# Reading a nanobody's interface with the UPF0102 protein BWY06_02922

The starting design was a 126-residue nanobody directed at the bacterial UPF0102 protein BWY06_02922. Every structure and binding outcome described here came from computer prediction, and none was measured at the bench.

Target sequence: MKRGRLGEELAAGHLMRAGWTLCARNWRAGRAGEIDIIAWDGDILVFVEVKTASTTRYGHPVTWVDARKQAQLAKLAELFVAQEDPVFSAMRFDVITIDAEKKPPAITHLVDAFRPDAAGRAG

Starting nanobody: QVQLQESGGGLVMTGGSLRLSCAVSGRTFNLAAVAWFRQAPGKEREFVSGMLWDSGTTYSADSVKDRFTISRDKTKNTVYLQMNSLKPEDTAVYYCAAPKTYHPRKPFEPGRFDYWGQGTQVTVSS

Folding the sequences together gives this model.
Amino acid sequence: MKRGRLGEELAAGHLMRAGWTLCARNWRAGRAGEIDIIAWDGDILVFVEVKTASTTRYGHPVTWVDARKQAQLAKLAELFVAQEDPVFSAMRFDVITIDAEKKPPAITHLVDAFRPDAAGRAG
Amino acid sequence: QVQLQESGGGLVMTGGSLRLSCAVSGRTFNLAAVAWFRQAPGKEREFVSGMLWDSGTTYSADSVKDRFTISRDKTKNTVYLQMNSLKPEDTAVYYCAAPKTYHPRKPFEPGRFDYWGQGTQVTVSS
């Protein structure tokens, strides 16, 4: 069973309530990994990382995605575009954090959370 | 992956009703949409009605939108097509189909669908 299945369902519901259309869930590129949610915000193709917040009471949940994860998601997005040939006006990477210990669960949605291609640009 | 099996076809008189079922099995938690298509002899396969799996939003071809209703039972992983006020021109093999990904600008083109059932015959007689 995939961890965070409830969190992904809550994130999907959040996006649908915002008027987004889901493109795919748990989209895999073999052993390269998977993208939790791919969705359409109008003509914008959005790749969404879903995090279930840890309940460290003295820290705060962070929607931060480290550089390694950003690079992985960027590669997966490139593979998705190559494989599916979608039609979009722009691409974006979002993060949704779910605090499932709250009732109701608290949802934080960071739009345009990172721009993952900076390392390759200097290259 | 995803497997689809239609049932419920048959012979019905003009004005009658039929309910088609599409049983979906396999990796259904990734299911983005399900749609019904039909193909009459000598004709191209055409879109009938479709549904986004998670939201339940439905779409129907203009020719059937007042007579056919798509619905689902998530607990049985089954999609239904209720066909009312049937006409001889509704005679066709009916297919259910599902895509790997959903693309709103080309949502119900047959080429965007990756999984197909084997079809069920609907015949509407005078």

Residues are numbered sequentially along each chain, without an antibody numbering scheme.

The nanobody rested mainly on its third binding loop, CDR3. Its Thr101 lay against the target's Cys23, Phe80 and Glu84, and hydrogen bonded to that glutamate. Tyr102 met the target's strands, touching Thr21, pairing backbone to backbone with Cys23 and making a backbone hydrogen bond to Trp40. The binder's His103, Pro104 and Arg105 leaned on the target's Pro86, Trp40 and Val87, respectively.

In CDR2, Asp54 sat against the target's Met16 and Leu22 and formed a salt bridge with Arg25. In CDR1, Phe29 touched the target's Arg5.

Each mutant was compared with the parent sequence, meaning the best design up to that point.

## 1. Arginine 105 to tyrosine

Once arginine 105 was changed to tyrosine, the predicted interaction with the target was greatly strengthened. Both side chains at this CDR3 position lay against Val87, in a target loop. A valine offers nothing to a positive charge, so an aromatic ring may have been the more suitable cover, although the unchanged contact partner left the size of the gain unexplained. Tyr105 was carried forward.

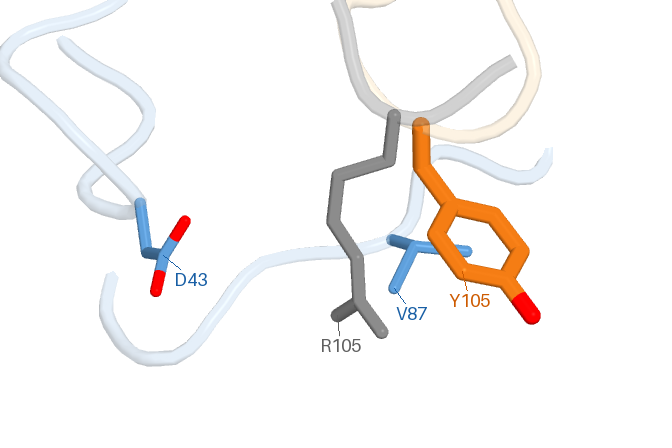
Arginine 105 to tyrosine near the target's Asp43 and Val87, with the old side chain in gray, the new one in orange and target residues in blue. These views use one predicted model apiece and draw its polar contacts as dashes; only those that persist from model to model count as bonds in the text.

## 2. Lysine 100 to arginine

The lysine 100 to arginine mutant was predicted to gain affinity. The lysine, in CDR3, had only grazed the target's Cys23, whereas the arginine formed a salt bridge with Glu84 on a target helix. Both residues are positive, so the benefit probably came from arginine's longer reach and its broad guanidinium group, which pairs well with a carboxylate. Arg100 joined the parent sequence.

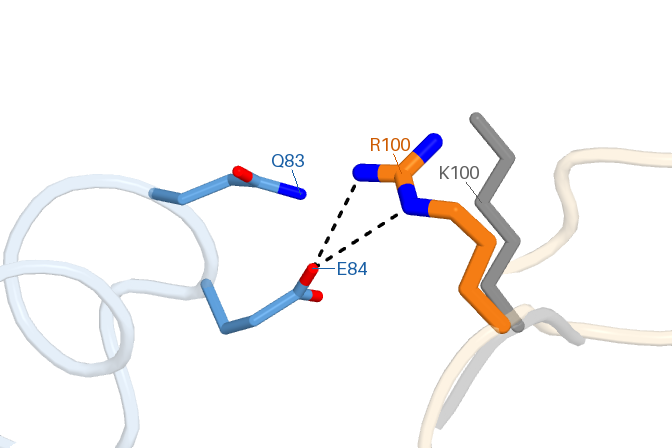
Lysine 100 to arginine, with the target's Gln83 and Glu84.

## 3. Threonine 101 to serine and tyrosine 102 to glutamate

With threonine 101 changed to serine and tyrosine 102 to glutamate, predicted affinity was severely compromised. The original pair had tied CDR3 to the target's Thr21, Cys23, Trp40, Phe80 and Glu84, and the mutant could not be placed reliably on the target.

Serine keeps the hydroxyl but gives up a methyl group, while glutamate replaces a ring with a negative charge. Either could have unsettled this partly hydrophobic site, and the paired change could not show which did. Both were discarded.

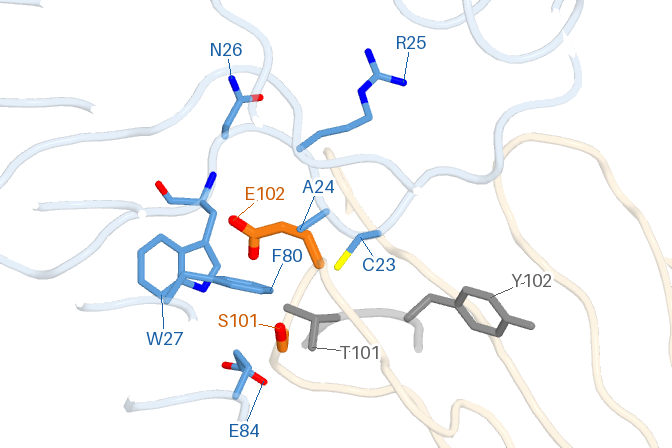
Threonine 101 to serine and tyrosine 102 to glutamate, overlaid on the earlier pose, with target residues including Cys23, Phe80 and Glu84.

## 4. Histidine 103 to phenylalanine

For histidine 103 to phenylalanine, modelled binding got much worse. In the parent sequence, this CDR3 histidine lay against the target's Glu84 and Pro86. Phenylalanine kept those neighbors and also reached Cys23, Trp40 and Phe80. Elsewhere, the binder's Tyr105 gained contact with Trp40 and a hydrogen bond to the Val87 backbone, while its Phe29 lost a contact with the target's Asn26.

A more extensive interface thus did not mean a better design. The contacts gave no clear cause, though a wholly nonpolar ring may have been a poorer neighbor for Glu84. His103 stayed.

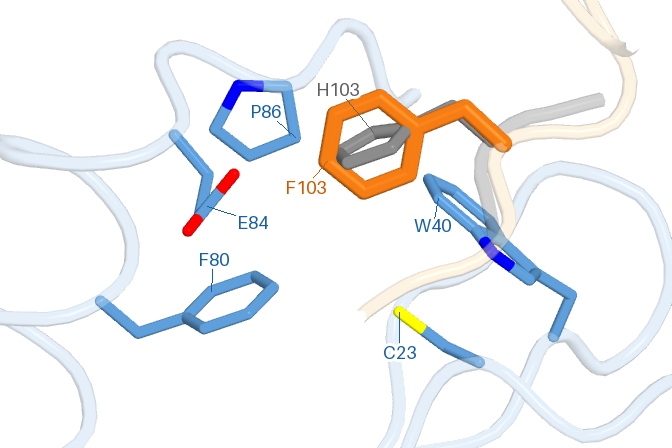
Histidine 103 to phenylalanine among the target's Cys23, Trp40, Phe80, Glu84 and Pro86.

## 5. Threonine 101 to valine

The threonine 101 to valine mutant's predicted affinity sank far below that of the parent sequence. Valine still touched the target's Phe80 and Glu84, and traded Cys23 for Ala24, while the binder's Tyr102 picked up contact with Cys23. The hydrogen bond to Glu84, however, was gone.

Valine is nearly threonine's shape, with a methyl in place of the hydroxyl, so the comparison pointed to that hydroxyl as the important feature. Thr101 was retained.

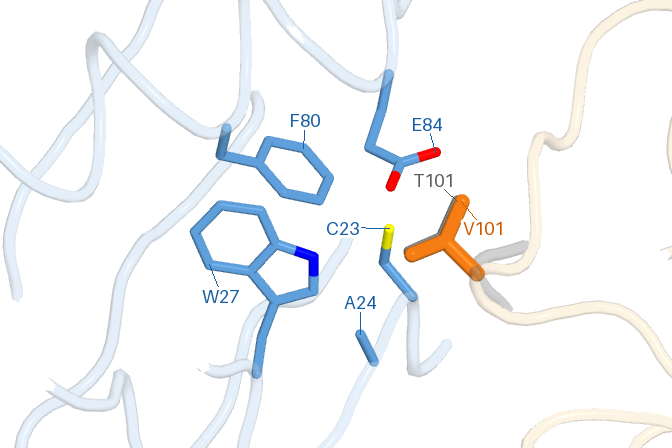
Threonine 101 to valine, with the target's Cys23, Ala24, Trp27, Phe80 and Glu84.

## 6. Tyrosine 105 to tryptophan

Once tyrosine 105 became tryptophan, the predicted interaction was badly undermined. The larger ring still met the target's Val87, but the binder's His103 lost touch with Glu84, and its Phe29 with Asn26. The extra bulk may have shifted how the nanobody sat without earning a new partner. The parent sequence kept Tyr105.

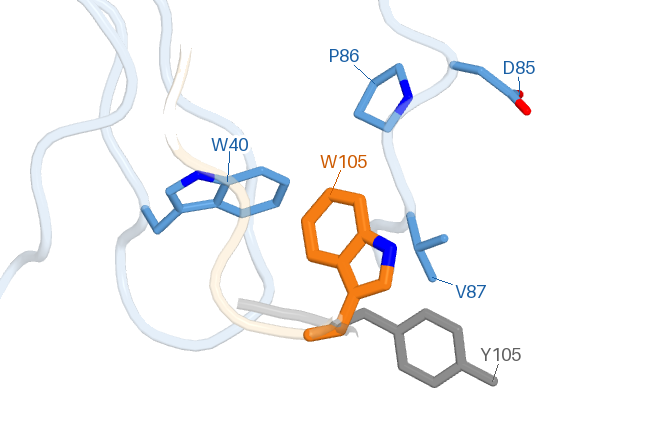
Tyrosine 105 to tryptophan, with the target's Trp40, Asp85, Pro86 and Val87.

## 7. Histidine 103 to asparagine

The histidine 103 to asparagine mutant was expected to lose much of its affinity. Where histidine had rested against the target's Glu84 and Pro86, no dependable binding arrangement emerged. Asparagine can mimic some of histidine's hydrogen bonding but has no ring to lay against a proline. Together with the phenylalanine result, this suggested that the site preferred a side chain both aromatic and polar. His103 remained.

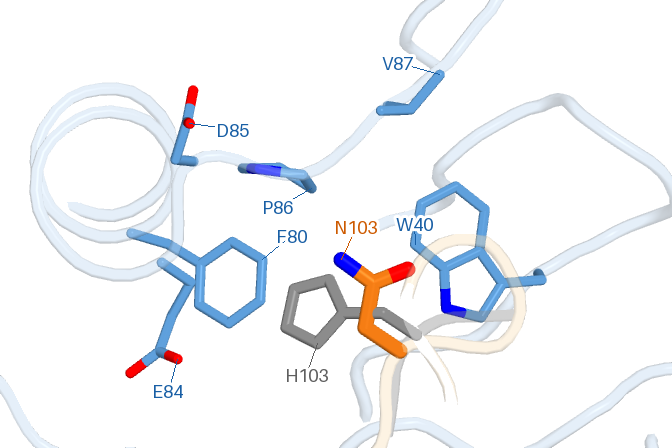
Histidine 103 to asparagine, with target residues including Trp40, Glu84 and Pro86.

## 8. Serine 55 to tryptophan

For serine 55 to tryptophan, predicted affinity was heavily compromised. The serine, in CDR2, had just brushed Met16 on a target helix, and with tryptophan the nanobody's position became uncertain. A light contact need not mean there is room to fill: the large ring may have crowded the target or disturbed the binder's neighboring Asp54. The substitution was dropped.

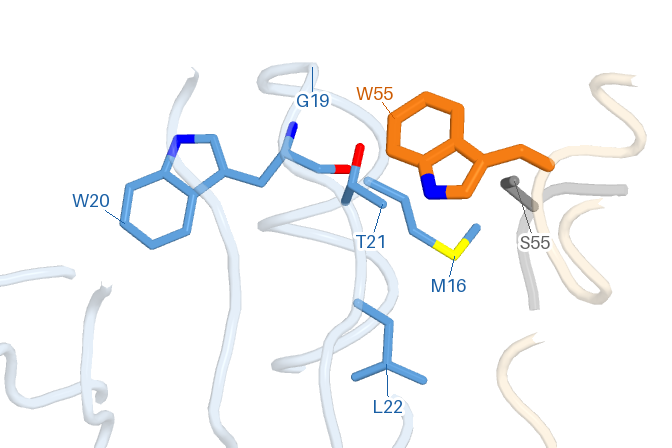
Serine 55 to tryptophan, with target residues including Met16, Thr21 and Leu22.

## 9. Tyrosine 105 to phenylalanine

When it came to tyrosine 105 to phenylalanine, computed binding got far worse. Tyrosine had covered the target's Val87, but this mutant yielded no trustworthy placement, although it lacked only a hydroxyl.

Since arginine, tryptophan and phenylalanine all fell well short, the position seemed to need tyrosine's particular size and polar tip, beyond simple hydrophobic cover. The parent's contacts did not reveal what the hydroxyl contributed. Tyr105 was kept.

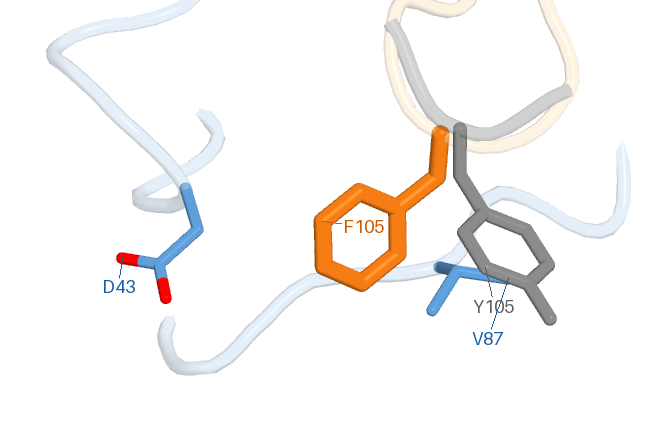
Tyrosine 105 to phenylalanine, with the target's Asp43 and Val87.

## 10. Phenylalanine 29 to arginine

The phenylalanine 29 to arginine mutant's predicted affinity rose above that of the parent sequence. In CDR1, the phenylalanine had lain against the target's Arg5 and Asn26. Arginine kept the Arg5 contact and formed salt bridges with Glu8 and Glu9, while the binder's Arg112 gained a hydrogen bond to the backbone of the target's Asp85.

The new positive charge also came close to the target's Arg5 and Arg25, but attraction to the glutamates may have outweighed that repulsion. Arg29 was carried forward.

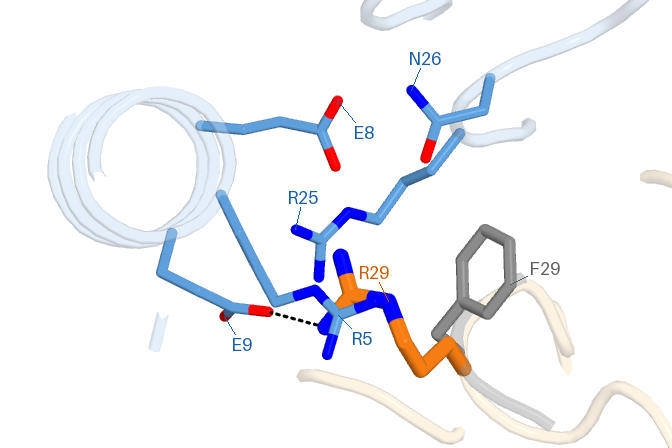
Phenylalanine 29 to arginine, with the target's Arg5, Glu8, Glu9, Arg25 and Asn26.

## 11. Alanine 33 to serine

Once alanine 33 was replaced by serine, the modelled interaction was weakened. Neither residue at this CDR1 position made lasting contact with the target, yet the binder's Arg112 lost its hydrogen bond to the Asp85 backbone. Any effect was presumably indirect, perhaps through the added hydroxyl altering how the loops were supported. Ala33 stayed.

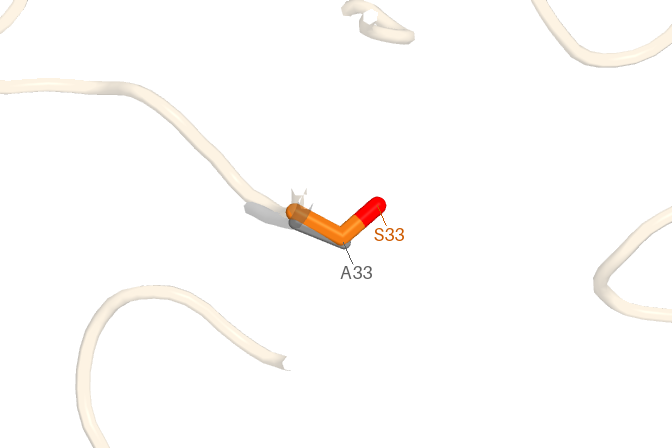
Alanine 33 to serine, with no target residue near enough to be drawn.

## 12. Threonine 101 to valine, in the Arg29 background

Made in the parent sequence that now carried Arg29, the threonine 101 to valine mutant was again predicted to lose a great deal of affinity. Valine touched the target's Cys23, Ala24, Phe80 and Glu84 but could not hydrogen bond to the glutamate.

The binder's His103 moved from Glu84 to Trp40 and Val87, bonding to the latter's backbone. Its Arg29 lost contact with Arg5, and its Arg112 lost a hydrogen bond to the Glu84 backbone. A large loss in both backgrounds strengthened the case for the hydroxyl, and Thr101 was retained.

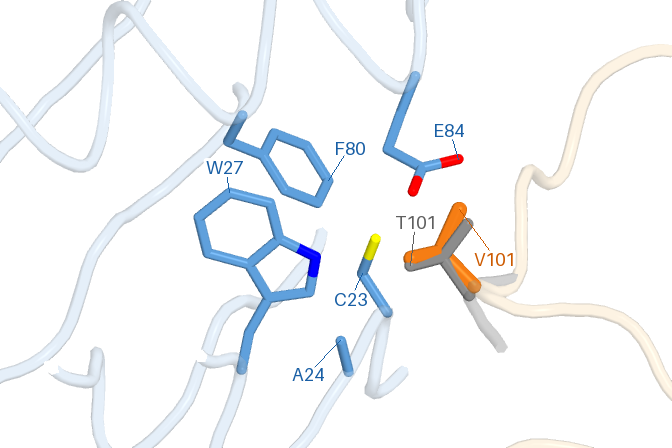
Threonine 101 to valine in the Arg29 background, with the target's Cys23, Ala24, Trp27, Phe80 and Glu84.

## 13. Leucine 52 to asparagine

Predicted affinity for leucine 52 to asparagine was sharply compromised. The CDR2 leucine had only skimmed the target's Thr21, and asparagine made similarly faint contact with Thr21 and Leu22. So small a difference did not account for the result, though leucine's hydrophobic side chain may have helped hold the binder's loops in shape. Leu52 remained.

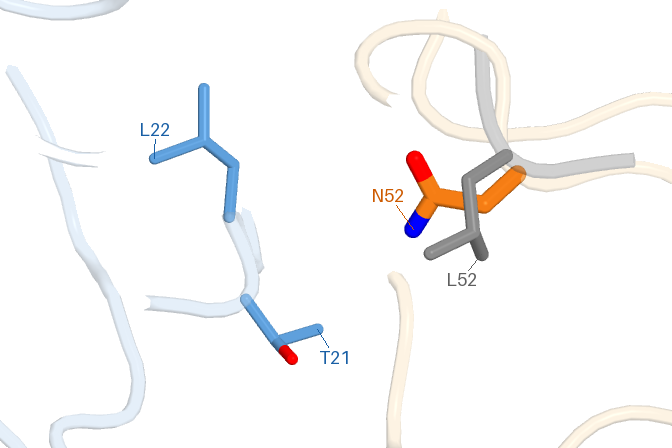
Leucine 52 to asparagine, with the target's Thr21 and Leu22.

## 14. Proline 104 to aspartate

With proline 104 to aspartate, predicted binding got much worse. The proline had sat against the target's Trp40, and the mutant found no convincing docked position. Proline both restrains the backbone and offers a nonpolar ring to an aromatic face. Aspartate probably gave up both advantages while bringing a charge to a hydrophobic surface. It was not adopted.

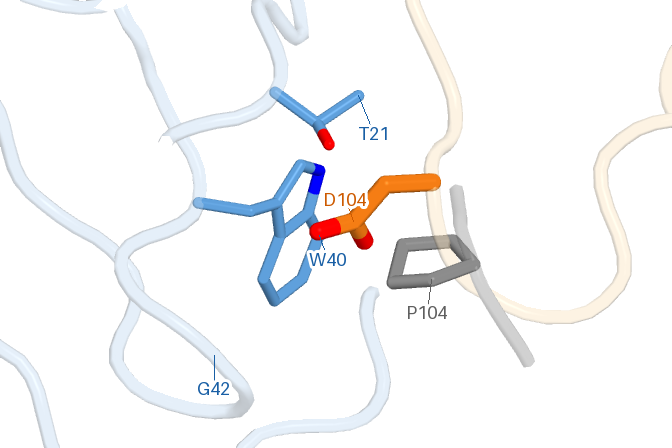
Proline 104 to aspartate, overlaid on the earlier pose, with the target's Thr21, Trp40 and Gly42.

## 15. Asparagine 30 to serine and leucine 31 to isoleucine

With asparagine 30 changed to serine and leucine 31 to isoleucine, predicted affinity rose above that of the parent sequence. Asn30 had lightly touched the target's Arg25 and Asn26, whereas Ser30 had no persistent contact, and neither did either residue at position 31. Elsewhere, the binder's Arg100 gained a hydrogen bond to the backbone of the target's Arg28.

A subtle reshaping of CDR1 may have helped CDR3 settle, but neither substitution could be credited alone. Both were kept.

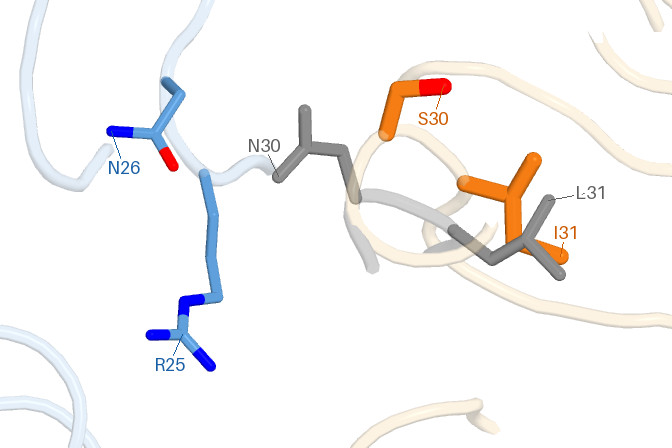
Asparagine 30 to serine and leucine 31 to isoleucine, with the target's Arg25 and Asn26.

## The resulting design

That last mutant was the best overall, with a confidently modelled interface and far better predicted binding than the starting design. It carried the new residues Arg29, Ser30, Ile31, Arg100 and Tyr105.

Final nanobody: QVQLQESGGGLVMTGGSLRLSCAVSGRTRSIAAVAWFRQAPGKEREFVSGMLWDSGTTYSADSVKDRFTISRDKTKNTVYLQMNSLKPEDTAVYYCAAPRTYHPYKPFEPGRFDYWGQGTQVTVSS

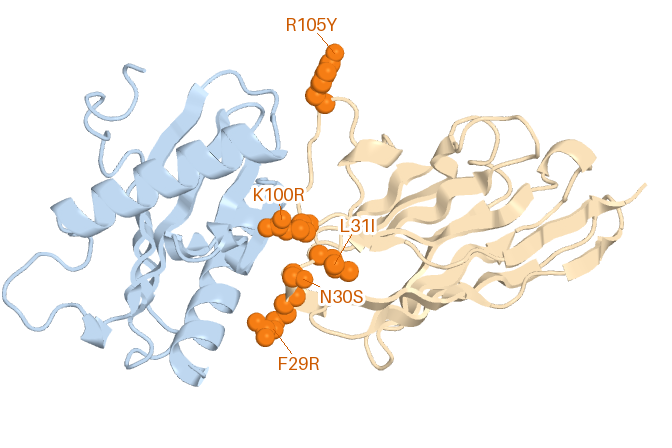
The whole final complex, with the target in pale blue, the binder in pale orange and side chains that differ from the start as orange spheres.

## What this target wants from a binder

The predictions favored a precisely fitted CDR3. At binder position 101 they preferred threonine, with a hydroxyl for the target's Glu84, followed by Tyr102, whose backbone paired with Cys23 but whose side chain was never tested alone. They favored histidine's polar ring at 103 against Glu84 and Pro86, proline at 104 against Trp40, and specifically tyrosine at 105 beside Val87. The binder's Asp54, paired with Arg25, and Arg112, bonded to the backbone of Glu84 and Asp85, also supported the final interface, though neither was varied.

Arginine was favored at binder positions 29 and 100. The salt bridges seen when each was introduced did not persist in the final model, where Arg29 lay against the target's Arg5 and Arg100 bonded to the Arg28 backbone, so those pairings were tentative explanations.

The predictions argued against removing the hydroxyl at 101 or 105, placing tryptophan at 55 or 105, and putting aspartate at 104. They also disfavored the polar replacements tried for Ala33 and Leu52, even though those residues had little or no contact with the target.